Designing a minibinder against an SRPBCC family protein

The binder covered a surface of an SRPBCC family protein from Actinomycetes where nonpolar side chains from strands and short helices lay beside an exposed tryptophan, with arginines and a lysine around them. The binder was a three-helix chain of 77 residues. All structures and binding changes described here were computed, reflecting how a prediction rated each variant's interface, and none was measured.

Target sequence: MFYVELVSEVFDASALAAKLPGTWSVVATNFPMWIDGTRQNPEFTYELVAGEGLTLDDTVSFTTRDGETHTILGIDQLQGDEFVWRGLGWKRILTSRWQVVGADEAFNTIVLRFSRSRLTPAGIDILTRKDRGNPAVRSTVAHATDQYGLTAEDFATLTWLS

Starting binder: NLRKELTAQAKEIMVQALFTEDTPEGLDEHIKKLEKVVAAANKVPDDPEDPEYAQTKKDAKEQLAGAKAKRAEVKAQ

Co-folded model of the target and the binder:
């Protein structure tokens, strides 16, 4: 094995289809919706949808202070080198574009970068697989920001949730 | 500028749909917000030099119609 442990390159559709499905915990973010304390323990669950191209059912889940679990439902469709997320049904005007911009070799820690849209801000999430947490993830990413697709400035904008 | 203010208000409300549950209570609250901003926007004509206002007004009306349809669906269950 000759490739460095960390990858900061574009991932092809076959690799994404094999590796993205499952449940991911958001461990760092610069999105205000996760930082303001009203919504806790955000998780992203991806499931493959049958058909042409790479399409994922996308469930964002979180809890509120009253202990209730809430979800945001959408569809991710790979278009070129980025996913286009769209809300379901009456929420379909809400769209976002995102890419996996970094991952460790095992694809257990990944970095998502979101582009600004008309309705949603740009931002960054760092995810770890729900059942494979890494208590050293903050220091690991801090020492390898380029390989995770982050500038030092990007890294400095993140709030660590865990 | 009134069009810019209405655009910002409508966008804020439309984004809140992310956190709106498909329950009678959640949908009613969101519909009320959309109805208020759409009613205000209907009093302010489009401007060809502000296509974002025209598009945002259209988008808010579409979300409102969709939320009302979902509300009727939830009540029927």
């Amino acid at each position: 094995m000759f490739y460095v442990e960390l990858v900061s390159e574009v991932f092809d559709a076959s690799a994404l289809a094999a590796k993205l499905p499952g449940t991911w915990s958001v461990v760092a973010t610069n999105f205000p919706m996760w930082i303001d304390g009203t919504r806790q323990n955000p998780e992203f669950t991806y499931e493959l949808v049958a058909g042409e191209g790479l399409t994922l059912d996308d469930t964002v889940s979180f809890t509120t202070r009253d202990g209730e679990t809430h979800t945001i439902l959408g569809i991710d469709q790979l278009q070129g080198d980025e996913f286009v997320w769209r809300g379901l049904g009456w929420k379909r005007i809400l769209t976002s574009r995102w890419q996996v911009v970094g991952a460790d070799e095992a694809f257990n820690t990944i970095v998502l970068r979101f582009s600004r849209s008309r309705l949603t801000p740009a931002g960054i999430d760092i995810l770890t697989r729900k059942d494979r947490g890494n208590p050293a993830v903050r220091s690991t990413v801090a020492h390898a920001t380029d390989q995770y697709g982050l500038t030092a400035e990007d890294f400095a904008t993140l709030t660590w949730l865990s | 500028n009134l069009r810019k203010e209405l655009t910002a208000q409508a966008k804020e409300i439309m984004v809140q749909a992310l956190f709106t549950e498909d329950t009678p209570e959640g949908l009613d609250e969101h519909i009320k917000k959309l109805e208020k901003v759409v009613a205000a926007a209907n009093k302010v004509p489009d401007d060809p030099e502000d296509p974002e206002y025209a598009q945002t007004k259209k988008d808010a009306k579409e979300q409102l119609a969709g939320a009302k349809a979902k509300r009727a669906e939830v009540k029927a269950q």

At the start, binder L18 and F19, at the end of helix 1, lay against target M33, R39, F62, I72, W85 and L94. The following loop and helices 2 and 3 surrounded target W90, while helix 3 also reached target R118. Every swap was made in the binder, and each design was built on and compared with the best so far, called the template.

The first design combined M to Y at position 14, V to L at 15 and H to I at 30, and came out behind in the prediction. Y14 leaned on target L119, but L15 lost the valine's contact there, and binder E52 lost its salt bridge to target R118. I30 still touched target W90. The starting binder remained the template.

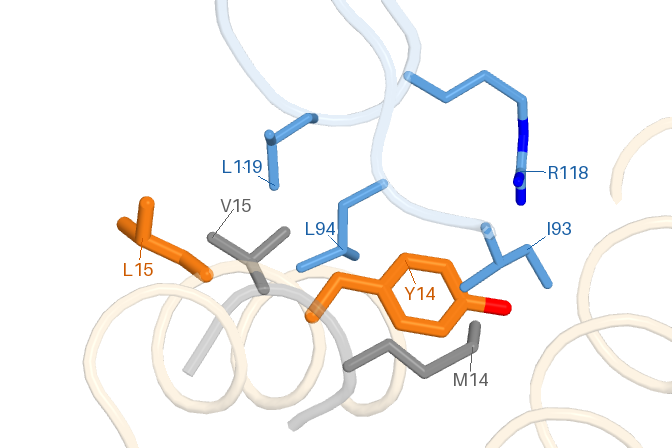
M to Y at 14 and V to L at 15 near target I93, L94, R118 and L119, with old side chains gray, new ones orange and target residues blue. Throughout, dashed lines are the polar contacts of just the one model drawn; a bond that most other predictions lack is treated as absent in the text.

Swapping T to F at position 20 and E to Q at 21 was expected to hurt binding. F20 kept the backbone hydrogen bond to target K91 but lost threonine's packing against W90. Q21 lay against target H70 and bonded to the T71 backbone. Binder F19 came away from target F62 and I72, suggesting that the altered loop unseated its neighbor.

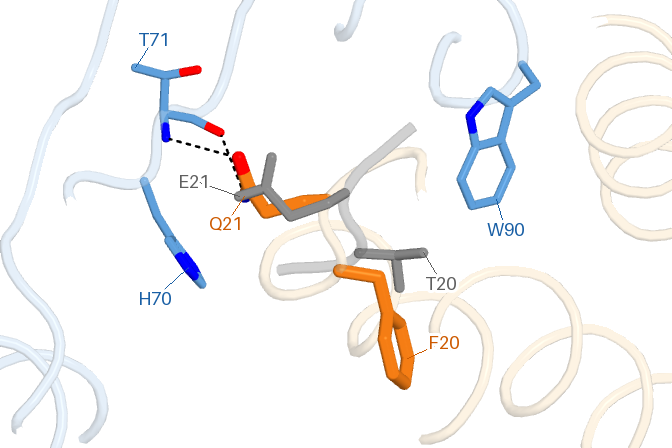
T to F at 20 and E to Q at 21, with target H70, T71 and W90.

With E to R at position 21, E to L at 52 and A to K at 67, the design fell far behind in the prediction. It could not be placed reliably on the target. The old residues had bonded to target H70, paired with R118 and touched W90, respectively. Trading acids for added positive charge may have suited this basic surface poorly.

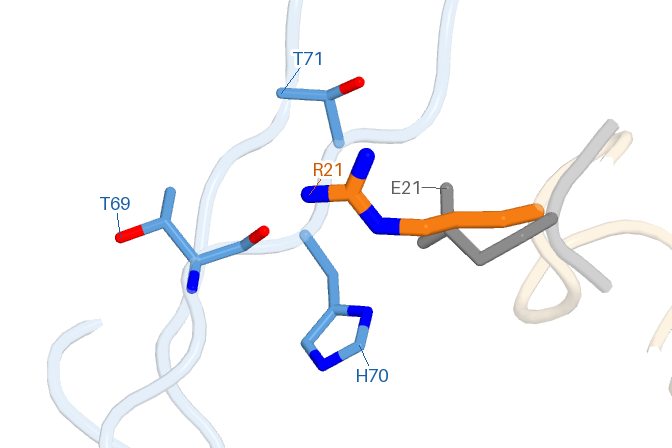
E to R at 21, laid onto the template's pose, with target T69, H70 and T71.

E to D at position 21, H to Y at 30 and V to E at 74 were together expected to enhance affinity. The binder shifted, and D21 made a backbone hydrogen bond to target W90 in place of the glutamate's bond to H70. The larger ring of Y30 reached target L94 as well as W90, while E74 only grazed W90. Binder L18 gained contacts with target M33 and K91, although K11 and V15 left target L119. No swap could be credited alone, and all three entered the new template.

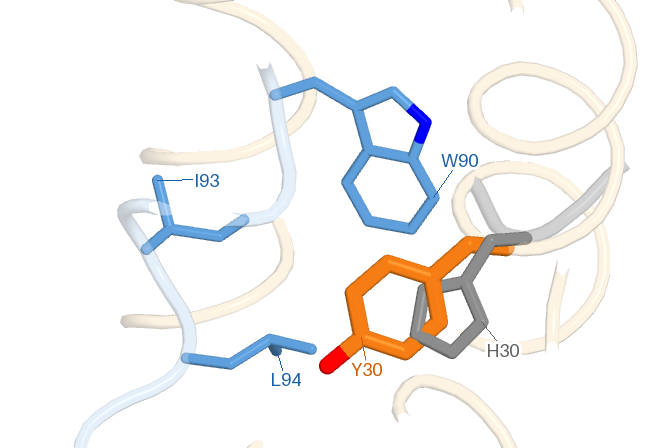
H to Y at 30, with the old binder laid onto the new pose, beside target W90, I93 and L94.

The next design, D to N at position 22 with K to V at 70, came out ahead in the prediction. N22 still rested on target K91, but its hydrogen bond moved from the backbone of W90 to that of L88; an amide can donate such a bond where a charged aspartate can only accept. V70 lay against target W90 and R92, where the lysine had touched W90 and I93. Binder E73 gained a salt bridge to target R92, perhaps helped by the removal of a nearby positive charge, while bridges to target R116 were lost. This design became the template.

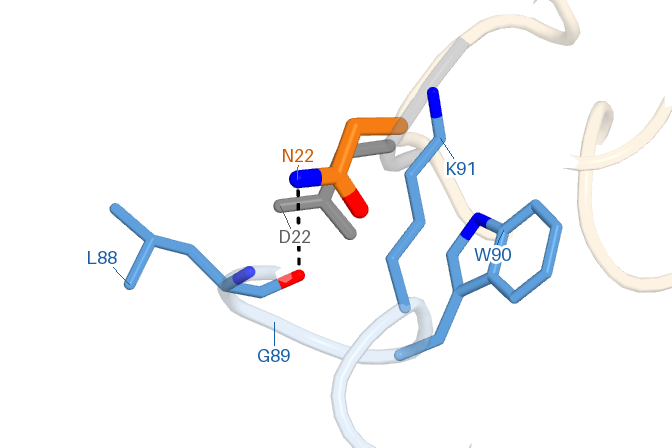
D to N at 22, with target L88, G89, W90 and K91.

Changing V to A at position 15, A to S at 17 and Q to K at 63 was expected to reduce affinity sharply. No dependable arrangement of the complex emerged. V15 had contributed little, but A17 had sat against target W90 and L94, a nonpolar spot for a hydroxyl. Q63 had bonded to the target's I93 backbone and lain along R118, which might repel a lysine.

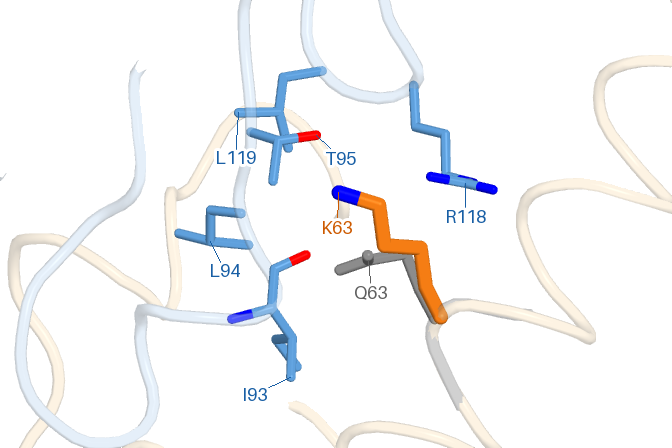
Q to K at 63, laid onto the template's pose, with target I93, L94, T95, R118 and L119.

A to L at position 17, T to L at 23 and E to Q at 62 put the design far behind in the prediction. L17 touched target I93 and L94 but lost alanine's contact with W90 and its backbone bond to K91, as if short of room. L23 traded a backbone bond to target W90 for packing, and neutral Q62 gave up the salt bridge to target R118. Binder D21 and N22 also lost hydrogen bonds to the target.

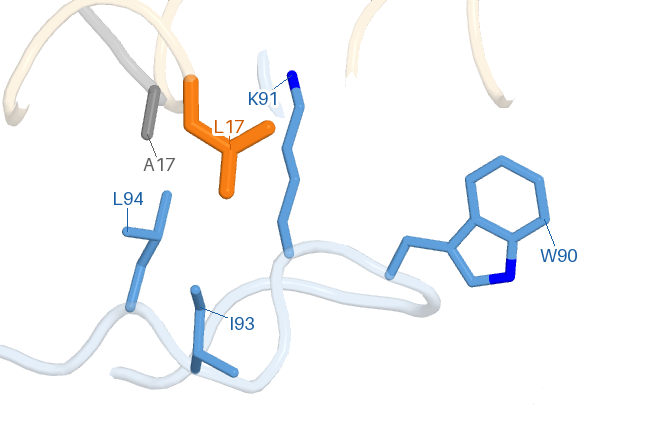
A to L at 17, with target W90, K91, I93 and L94.

Pairing N to G at position 22 with L to W at 27 was expected to hurt considerably. Glycine had no side chain to bond to target L88 or rest on K91, and W27 simply touched target W90 as leucine had. Backbone bonds from binder A17 and T23 disappeared too, so a floppier loop or a crowding ring may have disturbed the fit.

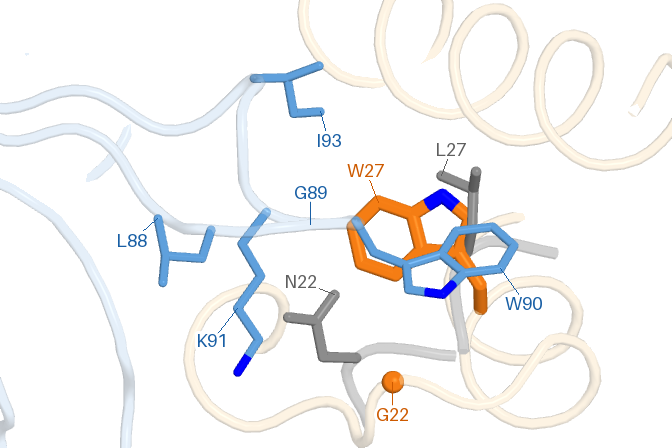
N to G at 22 and L to W at 27, with target L88, G89, W90, K91 and I93.

Predicted affinity dropped with E to L at position 62 and A to Q at 67. L62 stayed against target R118 but could not pair with its charge. Q67 added packing on target W90 and I93 and a bond to the W90 backbone, yet binder Q63 lost its hold on target I93 and R118. The new contacts apparently did not repay those losses.

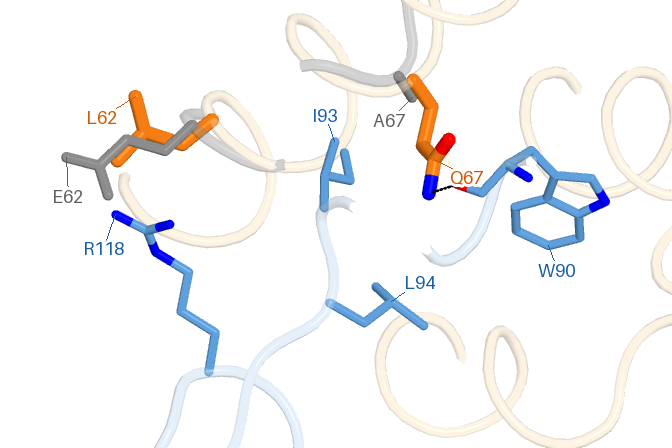
E to L at 62 and A to Q at 67, with target W90, I93, L94 and R118.

A design with F to G at position 19, L to S at 27 and E to D at 74 was expected to reduce affinity greatly. Its position on the target was uncertain. The swaps removed the ring lying among target M33, R39, F62 and I72, and the leucine against W90. That lost nonpolar surface was a likelier cause than shortening the peripheral E74.

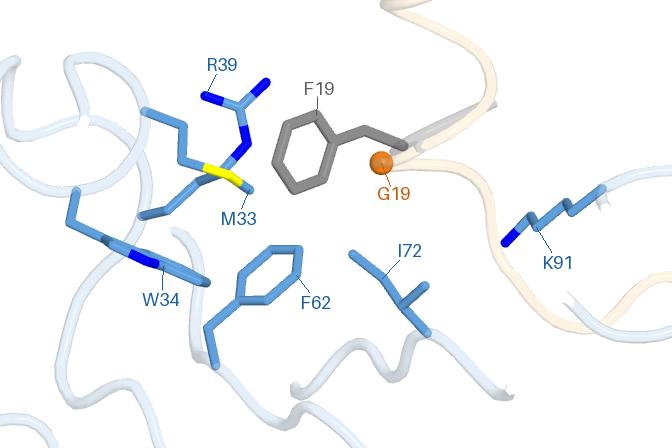
F to G at 19, with target M33, W34, R39, F62, I72 and K91.

K to L at position 11, L to F at 18 and F to I at 19 came out behind in the prediction. Position 11 stayed marginal. F18 kept target W85 and L119 and added L94 and T120, but left M33. Of the old F19 contacts, I19 retained only target R39, suggesting that a short, branched side chain could not span that patch.

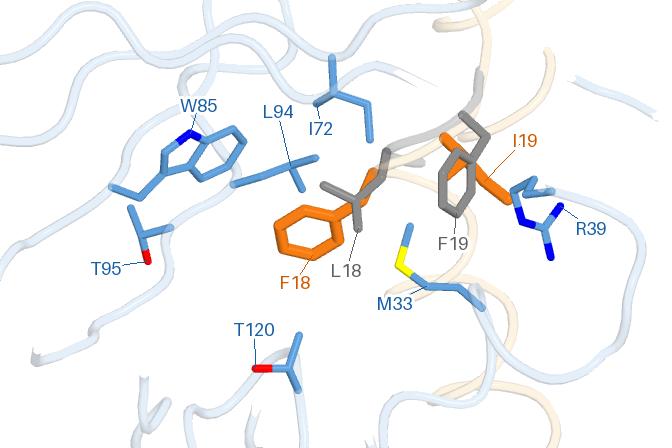
L to F at 18 and F to I at 19, with target M33, R39, I72, W85, L94, T95 and T120.

Swapping V to R at position 15, Q to I at 16 and Q to S at 63 was expected to hurt badly. R15 brought a positive charge close to target R39, just as I16 removed the hydrogen bond to that arginine. S63 seemed too short to keep glutamine's contacts with target I93 and R118, and binder A17 lost its backbone bond to target K91.

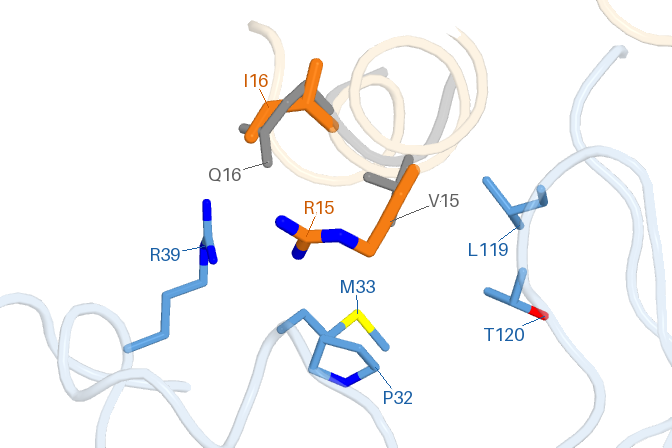
V to R at 15 and Q to I at 16, with target P32, M33, R39, L119 and T120.

The prediction placed F to W at position 19, N to W at 22 and D to Y at 59 far behind the template. It gave no trustworthy structure for the complex. Large rings had replaced the phenylalanine on the nonpolar patch, the asparagine bonded to target L88 and the acid beside target R118. Crowding was plausible, but could not be traced to one site.

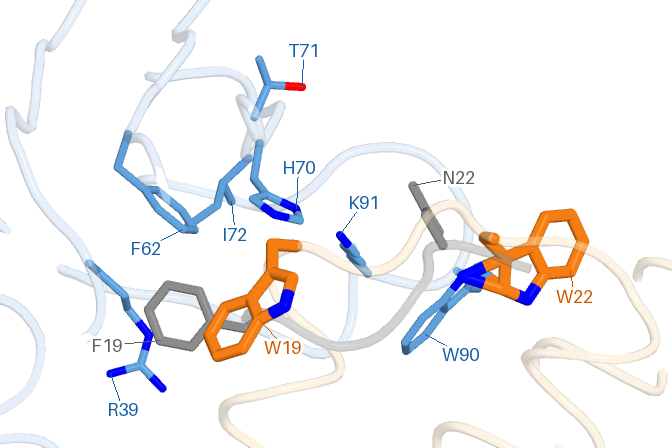
F to W at 19 and N to W at 22, with target R39, F62, H70, T71, I72, W90 and K91.

K to R at position 11 and Q to R at 55 were expected to leave affinity about unchanged. Both old residues had only brushed the target. Both arginines approached the like charge of target R116, but R55 also packed against it and binder E52 formed a salt bridge with it, possibly offsetting the repulsion. The template was kept.

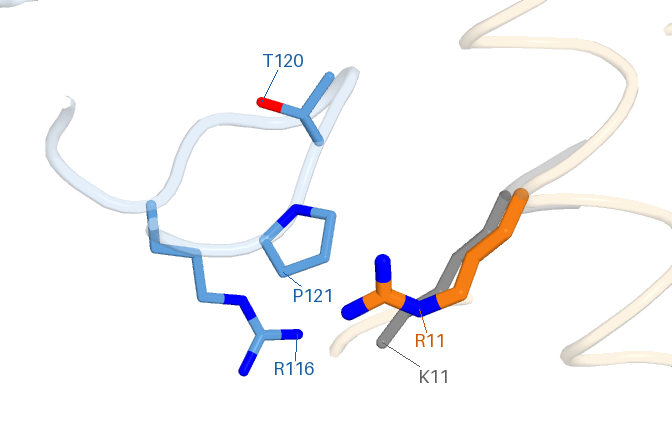
K to R at 11, with target R116, T120 and P121.

When K to R at position 11 came with Q to E at 63, the design drew about level in the prediction. R11, again near target R116, bonded to the R118 backbone. E63 exchanged glutamine's bond to the target's I93 backbone for a salt bridge with R118, perhaps an even trade. Neither swap was carried forward.

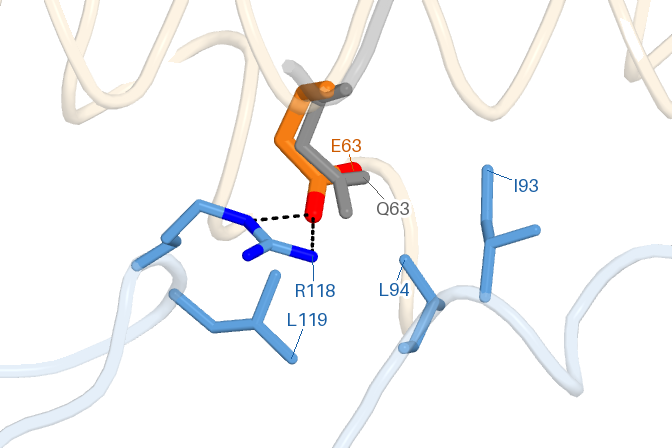
Q to E at 63, with target I93, L94, R118 and L119.

M to L at position 14, F to M at 19 and A to W at 67 were expected to reduce affinity steeply. L14 remained peripheral, and M19 reached the same target residues as phenylalanine, though without its flat, rigid ring. W67 spread over target W90, K91, I93 and L94, where alanine had hardly touched. Binder A17 lost its bond to target K91 and T20 left W90, so the added bulk may have displaced them.

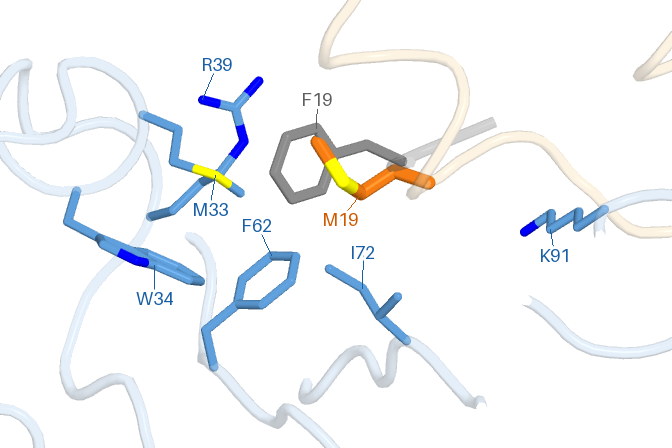
F to M at 19, with target M33, W34, R39, F62, I72 and K91.

Combining M to W at position 14, T to M at 23 and Q to Y at 63 was expected to hurt. W14 gained broad contact with target L94, T95 and L119 through P121. However, M23 lost the backbone bond to target W90, Y63 lost the bond to target I93, and binder N22 released target L88. Extra packing seemed a poor substitute for these hydrogen bonds.

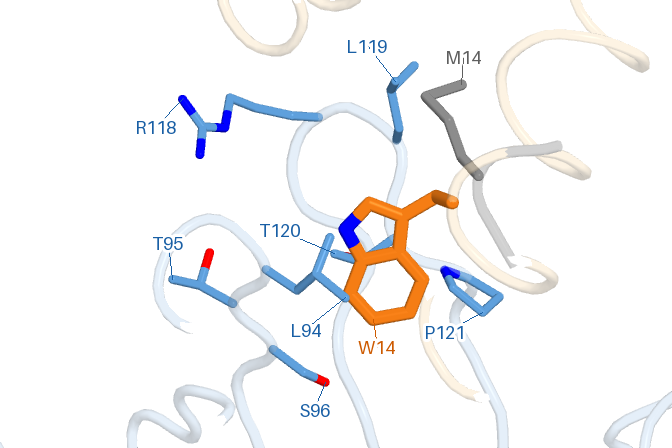
M to W at 14, with target L94, T95, S96, R118, L119, T120 and P121.

A to G at position 17, N to D at 22 and Y to F at 30 made little difference to predicted affinity. G17 loosened alanine's contacts with target W90, K91 and L94, and D22 stayed on K91 without the bond to L88. In possible compensation, F30 touched target L94 as well as W90, and binder D59 paired with target R116. The template stood, though N22 and the hydroxyl of Y30 appeared dispensable in this combination.

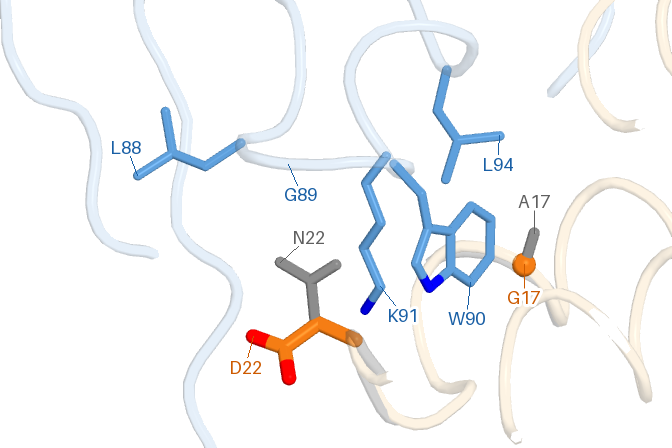
A to G at 17 and N to D at 22, with target L88, G89, W90, K91 and L94.

The best design overall was the fifth, which came out ahead of the start with a confidently predicted interface. It carried E to D at 21, D to N at 22, H to Y at 30, K to V at 70 and V to E at 74.

Final binder: NLRKELTAQAKEIMVQALFTDNTPEGLDEYIKKLEKVVAAANKVPDDPEDPEYAQTKKDAKEQLAGAKAVRAEEKAQ

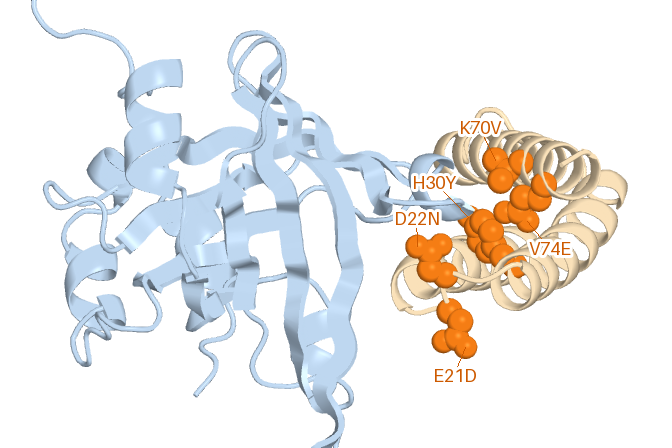
The whole final complex, with the target pale blue, the binder pale orange and side chains that differ from the start as orange spheres.

Because swaps always came in groups, the preferences at single positions were inferences. The predictions favored a nonpolar anchor of binder L18 and F19 against target M33, F62, I72 and W85, with a small residue at 17; every design that replaced F19 fell behind. Around target W90, they favored an intact hydrogen-bonding loop at binder positions 20 to 23, with N or D at 22, backed by leucine at 27, an aromatic ring at 30 and valine at 70. Facing the target's arginines, they favored acids or amides: binder Q16 at R39, D59, E62 and either Q or E at 63 along R118, and E73 at R92. They tolerated arginine at peripheral positions 11 and 55, but went against designs with positive charge at 15, 21, 63 or 67, or more bulk at 17 or 67. Above all, they favored keeping the backbone hydrogen bonds around target W90 and K91 over adding large side chains for extra contact.